The target is acyl carrier protein from Paraburkholderia, a small protein that holds growing fatty acid chains. The binding site is a mostly helical surface where hydrophobic side chains lie among acidic ones.

Target sequence: MQTNIEERVKKIIAEKMDIPATGISNGASLVADIGCDSLDLLELVMDVEDEFGLEISDEGAEKLQTVQQVIDYVMAEVAA

The starting design is a 77-residue minibinder: SNLTKEEQEELEEEIIKILTPIIVAELEKNPNFESEEDLKARTVAAMRKFAKGLLSYLARRELFRIVHAAMAPYIKQ

Computed backbone of the complex, before any changes:
Amino acid sequence: MQTNIEERVKKIIAEKMDIPATGISNGASLVADIGCDSLDLLELVMDVEDEFGLEISDEGAEKLQTVQQVIDYVMAEVAA
Amino acid sequence: SNLTKEEQEELEEEIIKILTPIIVAELEKNPNFESEEDLKARTVAAMRKFAKGLLSYLARRELFRIVHAAMAPYIKQ
Repeated sequence: MQTNIEERVKKIIAEKMDIPATGISNGASLVADIGCDSLDLLELVMDVEDEFGLEISDEGAEKLQTVQQVIDYVMAEVAA
Repeated sequence: SNLTKEEQEELEEEIIKILTPIIVAELEKNPNFESEEDLKARTVAAMRKFAKGLLSYLARRELFRIVHAAMAPYIKQ
């Protein structure tokens, strides 16, 4: 299991949205709290896929509403 | 309801059909992509220019996939 998945996910979000990684709470909503529009979400998902070597399905991508959900999804996929 | 969701999906498929050639034509103005990352970035930029506010998130993923598939052969080796 990758020990720093949370850190790596937060760095991706921080760089994409030009905000400090230390200001990102795990419960933060990507849209409501962080301020992603739908194209930001498209790019974020692609960046996560590239970072972790994953292909995220449409069903999986639709469920990714908070930072914790992204972390959980990546954890489940890398453990498989 | 299923009818409302189905109607939204049908509308978005028609929008995708209209936007696809517009976005491809924009990218074809400079069809030399230095890398996968370059194609991704320029595709998203074209979508912001022509599709802002028109499509749901999942429909944007579909539009991106269609345009990317059409333009991927132009990525520099």

Structures and outcomes alike come from computer prediction, and none is measured in an experiment. Each design is compared with the incumbent, the best design so far. All substitutions are in the binder.

## Tyrosine at 48

What does R48Y do in helix 2? It is predicted to impair binding. Binder R48 forms salt bridges with target D37 and D40 and rests against target L39. Tyrosine has no positive charge to offer those aspartates, which probably matters, though the variant yields no reliable pose to inspect.

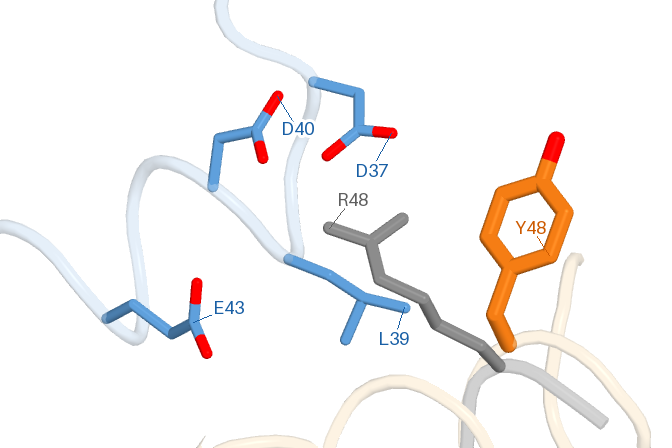
R48Y beside target D37, L39, D40 and E43, with the old side chain gray, the new one orange and target residues blue. Only one of the repeated predictions is pictured each time, with dashes for its possible hydrogen bonds; the description keeps to bonds found in a majority of the models.

## Methionine at 44, asparagine at 64

How does V44M + F64N fare? Predicted binding is much weaker. Binder V44, in helix 2, lies against target L39 and E43, while F64, in helix 3, covers target L42 and M46. Methionine may crowd the first spot, and polar asparagine may suit the second poorly. The pose is uncertain, and neither substitution can be singled out.

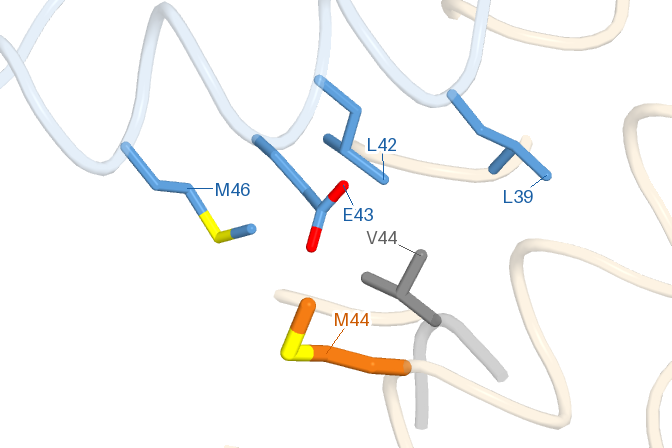
V44M, overlaid on the earlier pose, near target L39, L42, E43 and M46.

## Histidine at 58

What follows from L58H in helix 3? It is predicted to be harmful. Binder L58 leans on target D58 and E62. Even acidic residues have nonpolar stretches, which leucine may fit better than a polar ring does, but the variant's placement is too uncertain to tell.

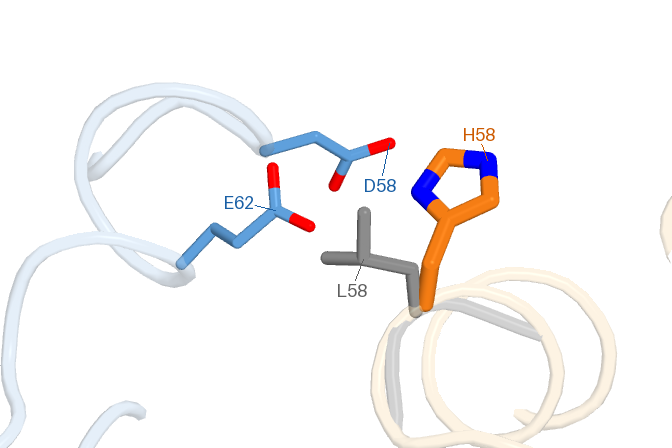
L58H, overlaid on the earlier pose, beside target D58 and E62.

## Methionine at 44, leucine at 61

What is the effect of V44M + R61L? The pair is predicted to impair binding severely. Binder R61, in helix 3, touches target L42 and A61, hydrogen-bonds to the backbone of target I56 and pairs with target D58. Leucine can supply only the nonpolar part of that role. With no dependable pose and V44 also replaced, the cause stays unresolved.

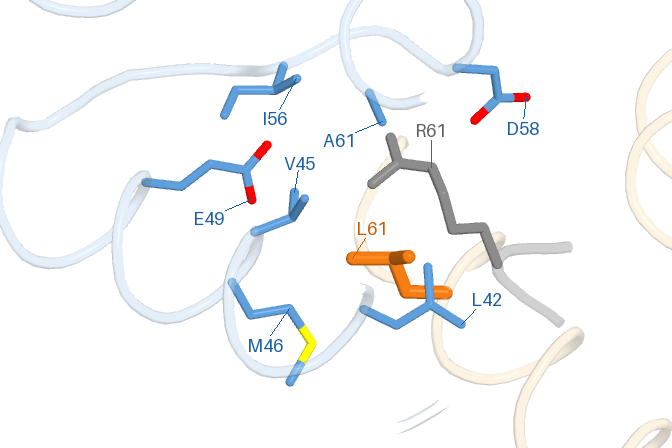
R61L among target L42, I56, D58 and A61.

## Glutamine at 58, asparagine at 64

How does L58Q + F64N compare? It is predicted to be very harmful, and no trustworthy pose emerges. Both substitutions put polar amides on helix 3, where hydrophobic side chains meet target D58 and E62 (from binder 58) and target L42 and M46 (from binder 64). Lost packing at either could be responsible.

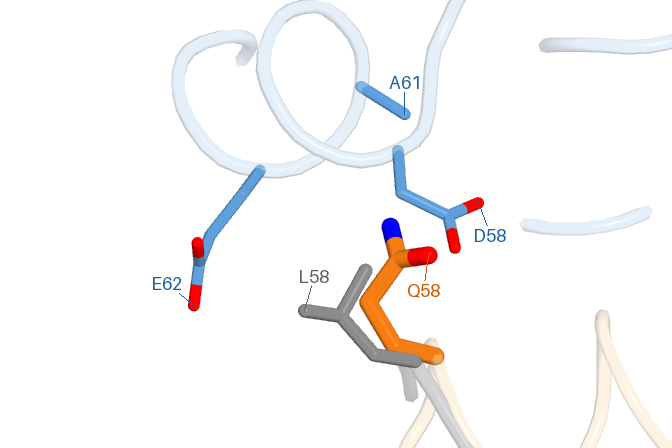
L58Q, overlaid on the earlier pose, near target D58, A61 and E62.

## Proline at 61

What happens with R61P? Predicted binding is far weaker. Proline cannot reproduce arginine's bonds to target D58 and the I56 backbone, and it tends to disrupt helices. Either effect could explain the result, and the model finds no convincing arrangement for the complex.

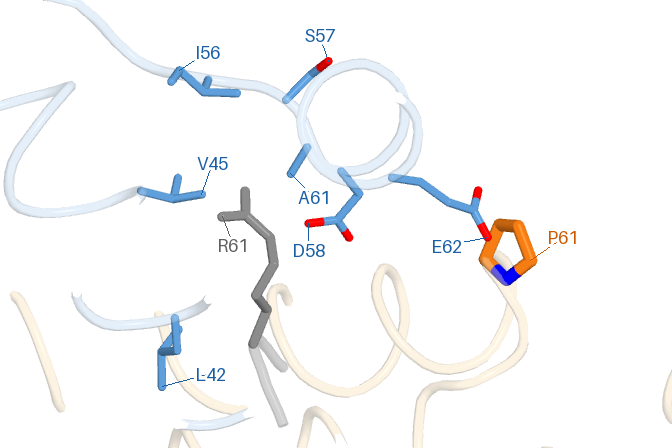
R61P, overlaid on the earlier pose, near target L42, I56, D58 and A61.

## Tryptophan at 44

What does V44W do? It is predicted to impair binding greatly. The space binder V44 occupies against target L39 and E43 may be too tight for so large a ring system, although there is no reliable pose to confirm a clash.

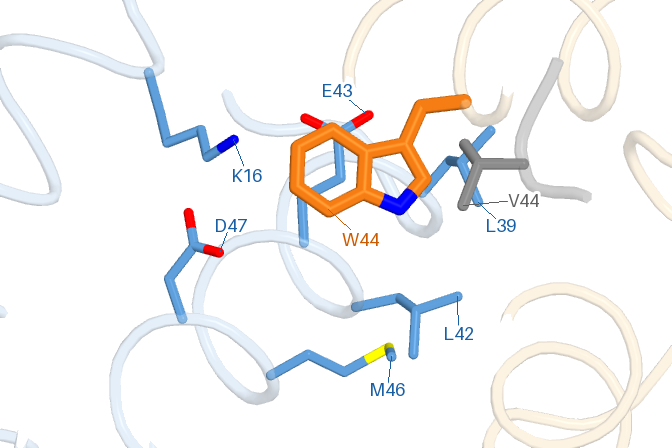
V44W near target L39, L42, E43 and M46.

## Glycine at 40

How does K40G in helix 2 fare? It is predicted to be strongly harmful, and leaves the pose in doubt. Binder K40 lays its chain against target M46 and forms a salt bridge with target D50. Glycine can do neither, and it may also loosen the helix.

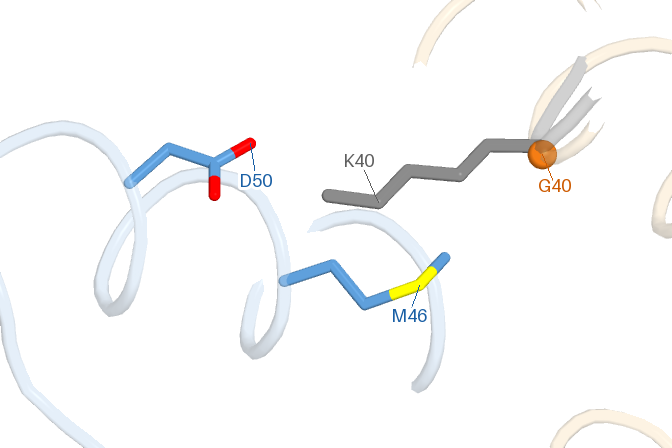
K40G, overlaid on the earlier pose, beside target M46 and D50.

## Glutamate at 64

What comes of F64E? Predicted binding is much weaker, with no credible pose. The substitution replaces the ring covering target L42 and M46 with a negative charge, probably a poor match for a hydrophobic patch on an acidic protein. Nothing so far has displaced the starting design.

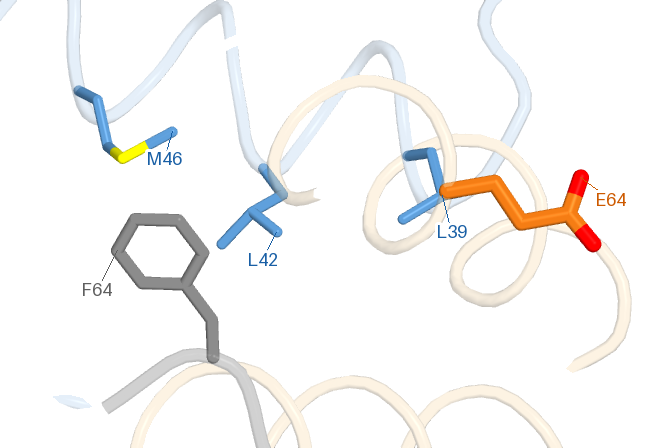
F64E near target L39, L42 and M46.

## Phenylalanine at 60

What does R60F do in helix 3? It is predicted to improve binding greatly. Binder R60 hydrogen-bonds to target S38 and lies against both S38 and L39. Phenylalanine gives up the hydrogen bond but still touches both residues, suggesting that a flat, nonpolar surface is worth more here. This design becomes the incumbent.

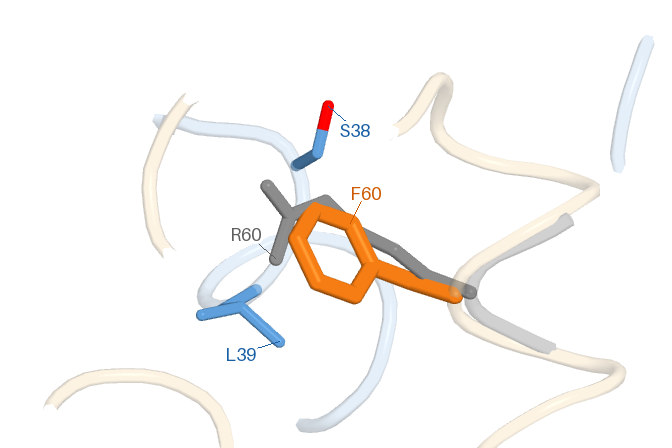
R60F beside target S38 and L39.

## Lysine at 44, alanine at 65

How does V44K + R65A compare? Predicted binding is far weaker. Binder K44 keeps valine's contact with target E43, reaches target M46 and forms a salt bridge with target D47. In helix 3, however, A65 loses arginine's salt bridge to target D58.

Elsewhere, binder Y57 gains target V45, while binder R61 loses touch with target A61 and binder F64 with target L42. A new salt bridge does not guarantee a better design, though the substitutions' separate effects are unknown. Both are dropped.

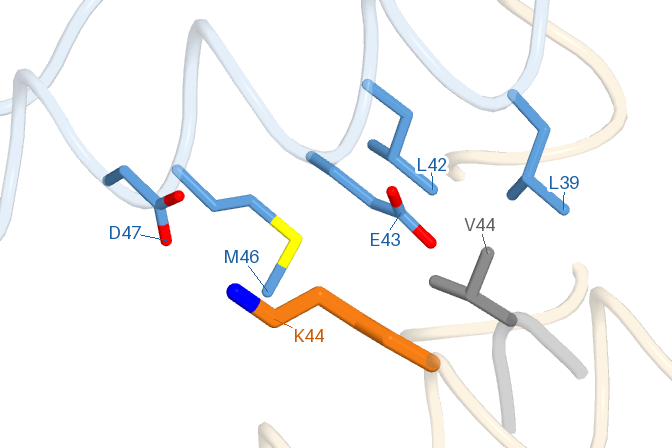
V44K near target E43, M46 and D47.

## Lysine at 37, methionine at 64

What is the effect of E37K + F64M? The pair is predicted to be helpful. In helix 2, binder E37 has no stable contact in the incumbent, and K37 only grazes target D50. Binder M64 stays on target M46 but lacks phenylalanine's contact with target L42, and binder K40 loses its salt bridge to D50.

These contacts do not explain the gain. Reversing a negative charge near an acidic target may help, but neither substitution is tested alone. Both join R60F in the new incumbent.

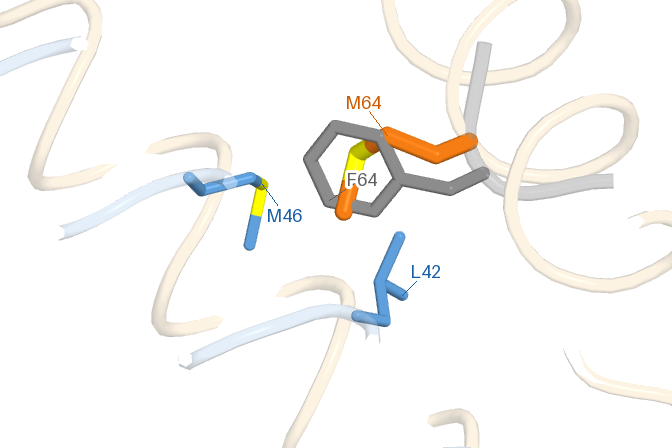
F64M beside target L42 and M46.

## Glutamate at 61

What follows from R61E? It is predicted to be very harmful. Arginine's contacts with target L42, I56, D58 and A61 disappear, and the glutamate sits near the like charge of target E62.

The binder shifts: its K37 pairs with target D50, its K40 with target D58, and its V44 meets target L42. Meanwhile, binder R48 lets go of target D37, and binder Y57 of target S38. R61 appears to anchor the pose, so it stays.

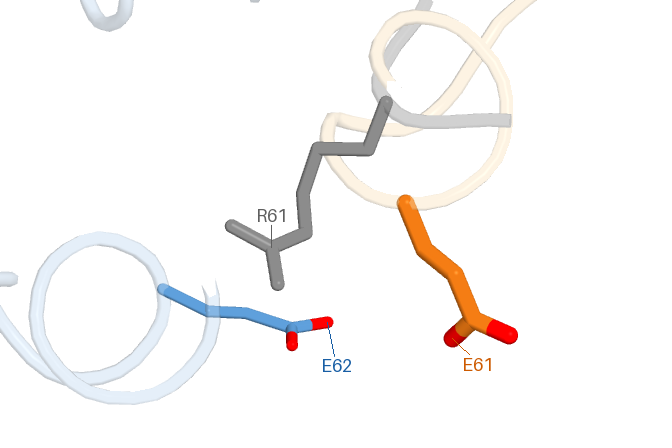
R61E near target E62, with the old binder overlaid on the new pose.

## Isoleucine at 47

How does M47I in helix 2 fare? It is predicted to impair binding sharply and is not kept. Both side chains touch target L39, and the variant even adds contacts from binder V44 to target M46 and binder M64 to target L42. The contacts leave the loss unexplained, though stiff, branched isoleucine may fit less well than flexible methionine.

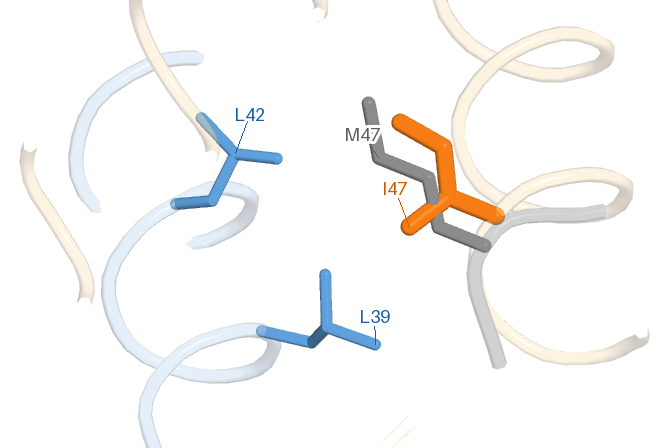
M47I near target L39 and L42.

## Leucine at 48

What happens with R48L? Predicted binding is much weaker, and the pose is unreliable. In the incumbent, binder R48 forms salt bridges with target D37, D40 and E43 and touches target L39. Leucine, like tyrosine earlier, is uncharged, so both results point to a need for positive charge here.

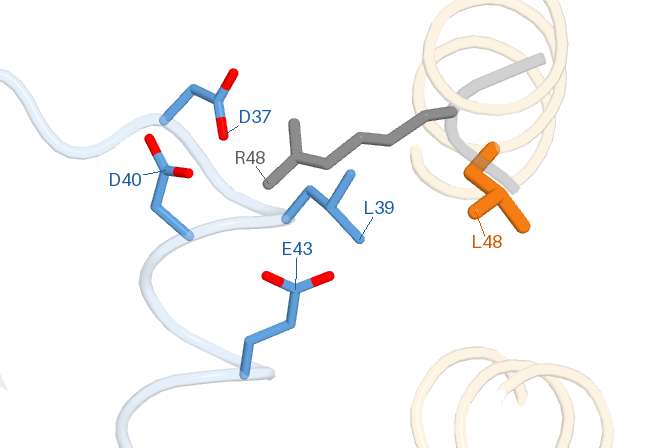
R48L among target D37, L39, D40 and E43.

## Leucine at 57

What does Y57L do in helix 3? It is predicted to improve binding. Leucine keeps tyrosine's contacts with target L41, L42 and A61, but no longer touches target S38. The backbone hydrogen bond to S38 now comes from binder L55, in the adjoining loop, instead of position 57. The smaller side chain may settle more easily into this hydrophobic patch, and the substitution is kept.

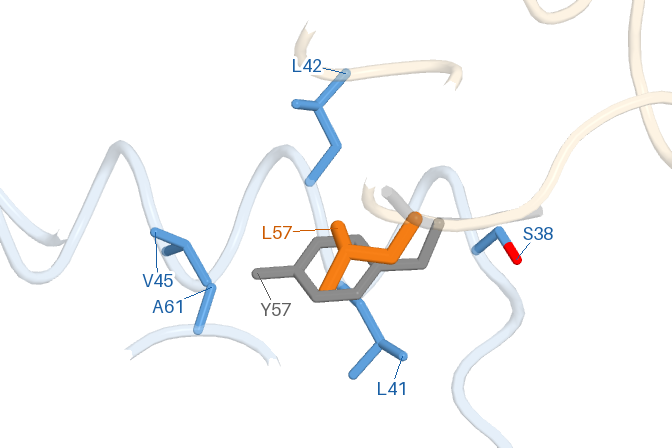
Y57L near target S38, L41, L42 and A61.

## What the target wants

The best design carries E37K + Y57L + R60F + F64M. Its modelled interface is confident, and its predicted binding is far stronger than the starting design's.

Final sequence: SNLTKEEQEELEEEIIKILTPIIVAELEKNPNFESEKDLKARTVAAMRKFAKGLLSLLAFRELMRIVHAAMAPYIKQ

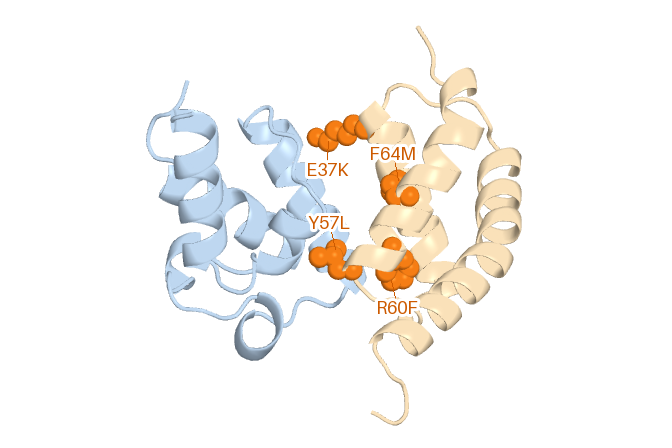
The final complex, with the target pale blue, the binder pale orange and side chains that differ from the start as orange spheres.

The predictions favor a hydrophobic center. On the binder, that means phenylalanine at 60 and methionine at 47 against target L39, leucine at 57 against target L41, L42 and A61, and methionine or phenylalanine at 64 against target M46. Compact valine suits binder 44, and leucine suits binder 58.

Around that center, they favor long, positive side chains. Binder R48 engages target D37, D40 and E43, while binder R61 joins target D58 to the I56 backbone region. Binder K40 is worth keeping against target M46. Binder R65, which pairs with target D58, and K37 have less certain value, since neither position is changed alone.

The predictions argue against removing the arginines at binder 48 and 61, and against acids at 61 or 64, glycine at 40, tryptophan at 44, isoleucine at 47 and histidine at 58. Although the target is acidic, positive charge is not favored everywhere: beside target S38 and L39, an aromatic ring does much better than arginine.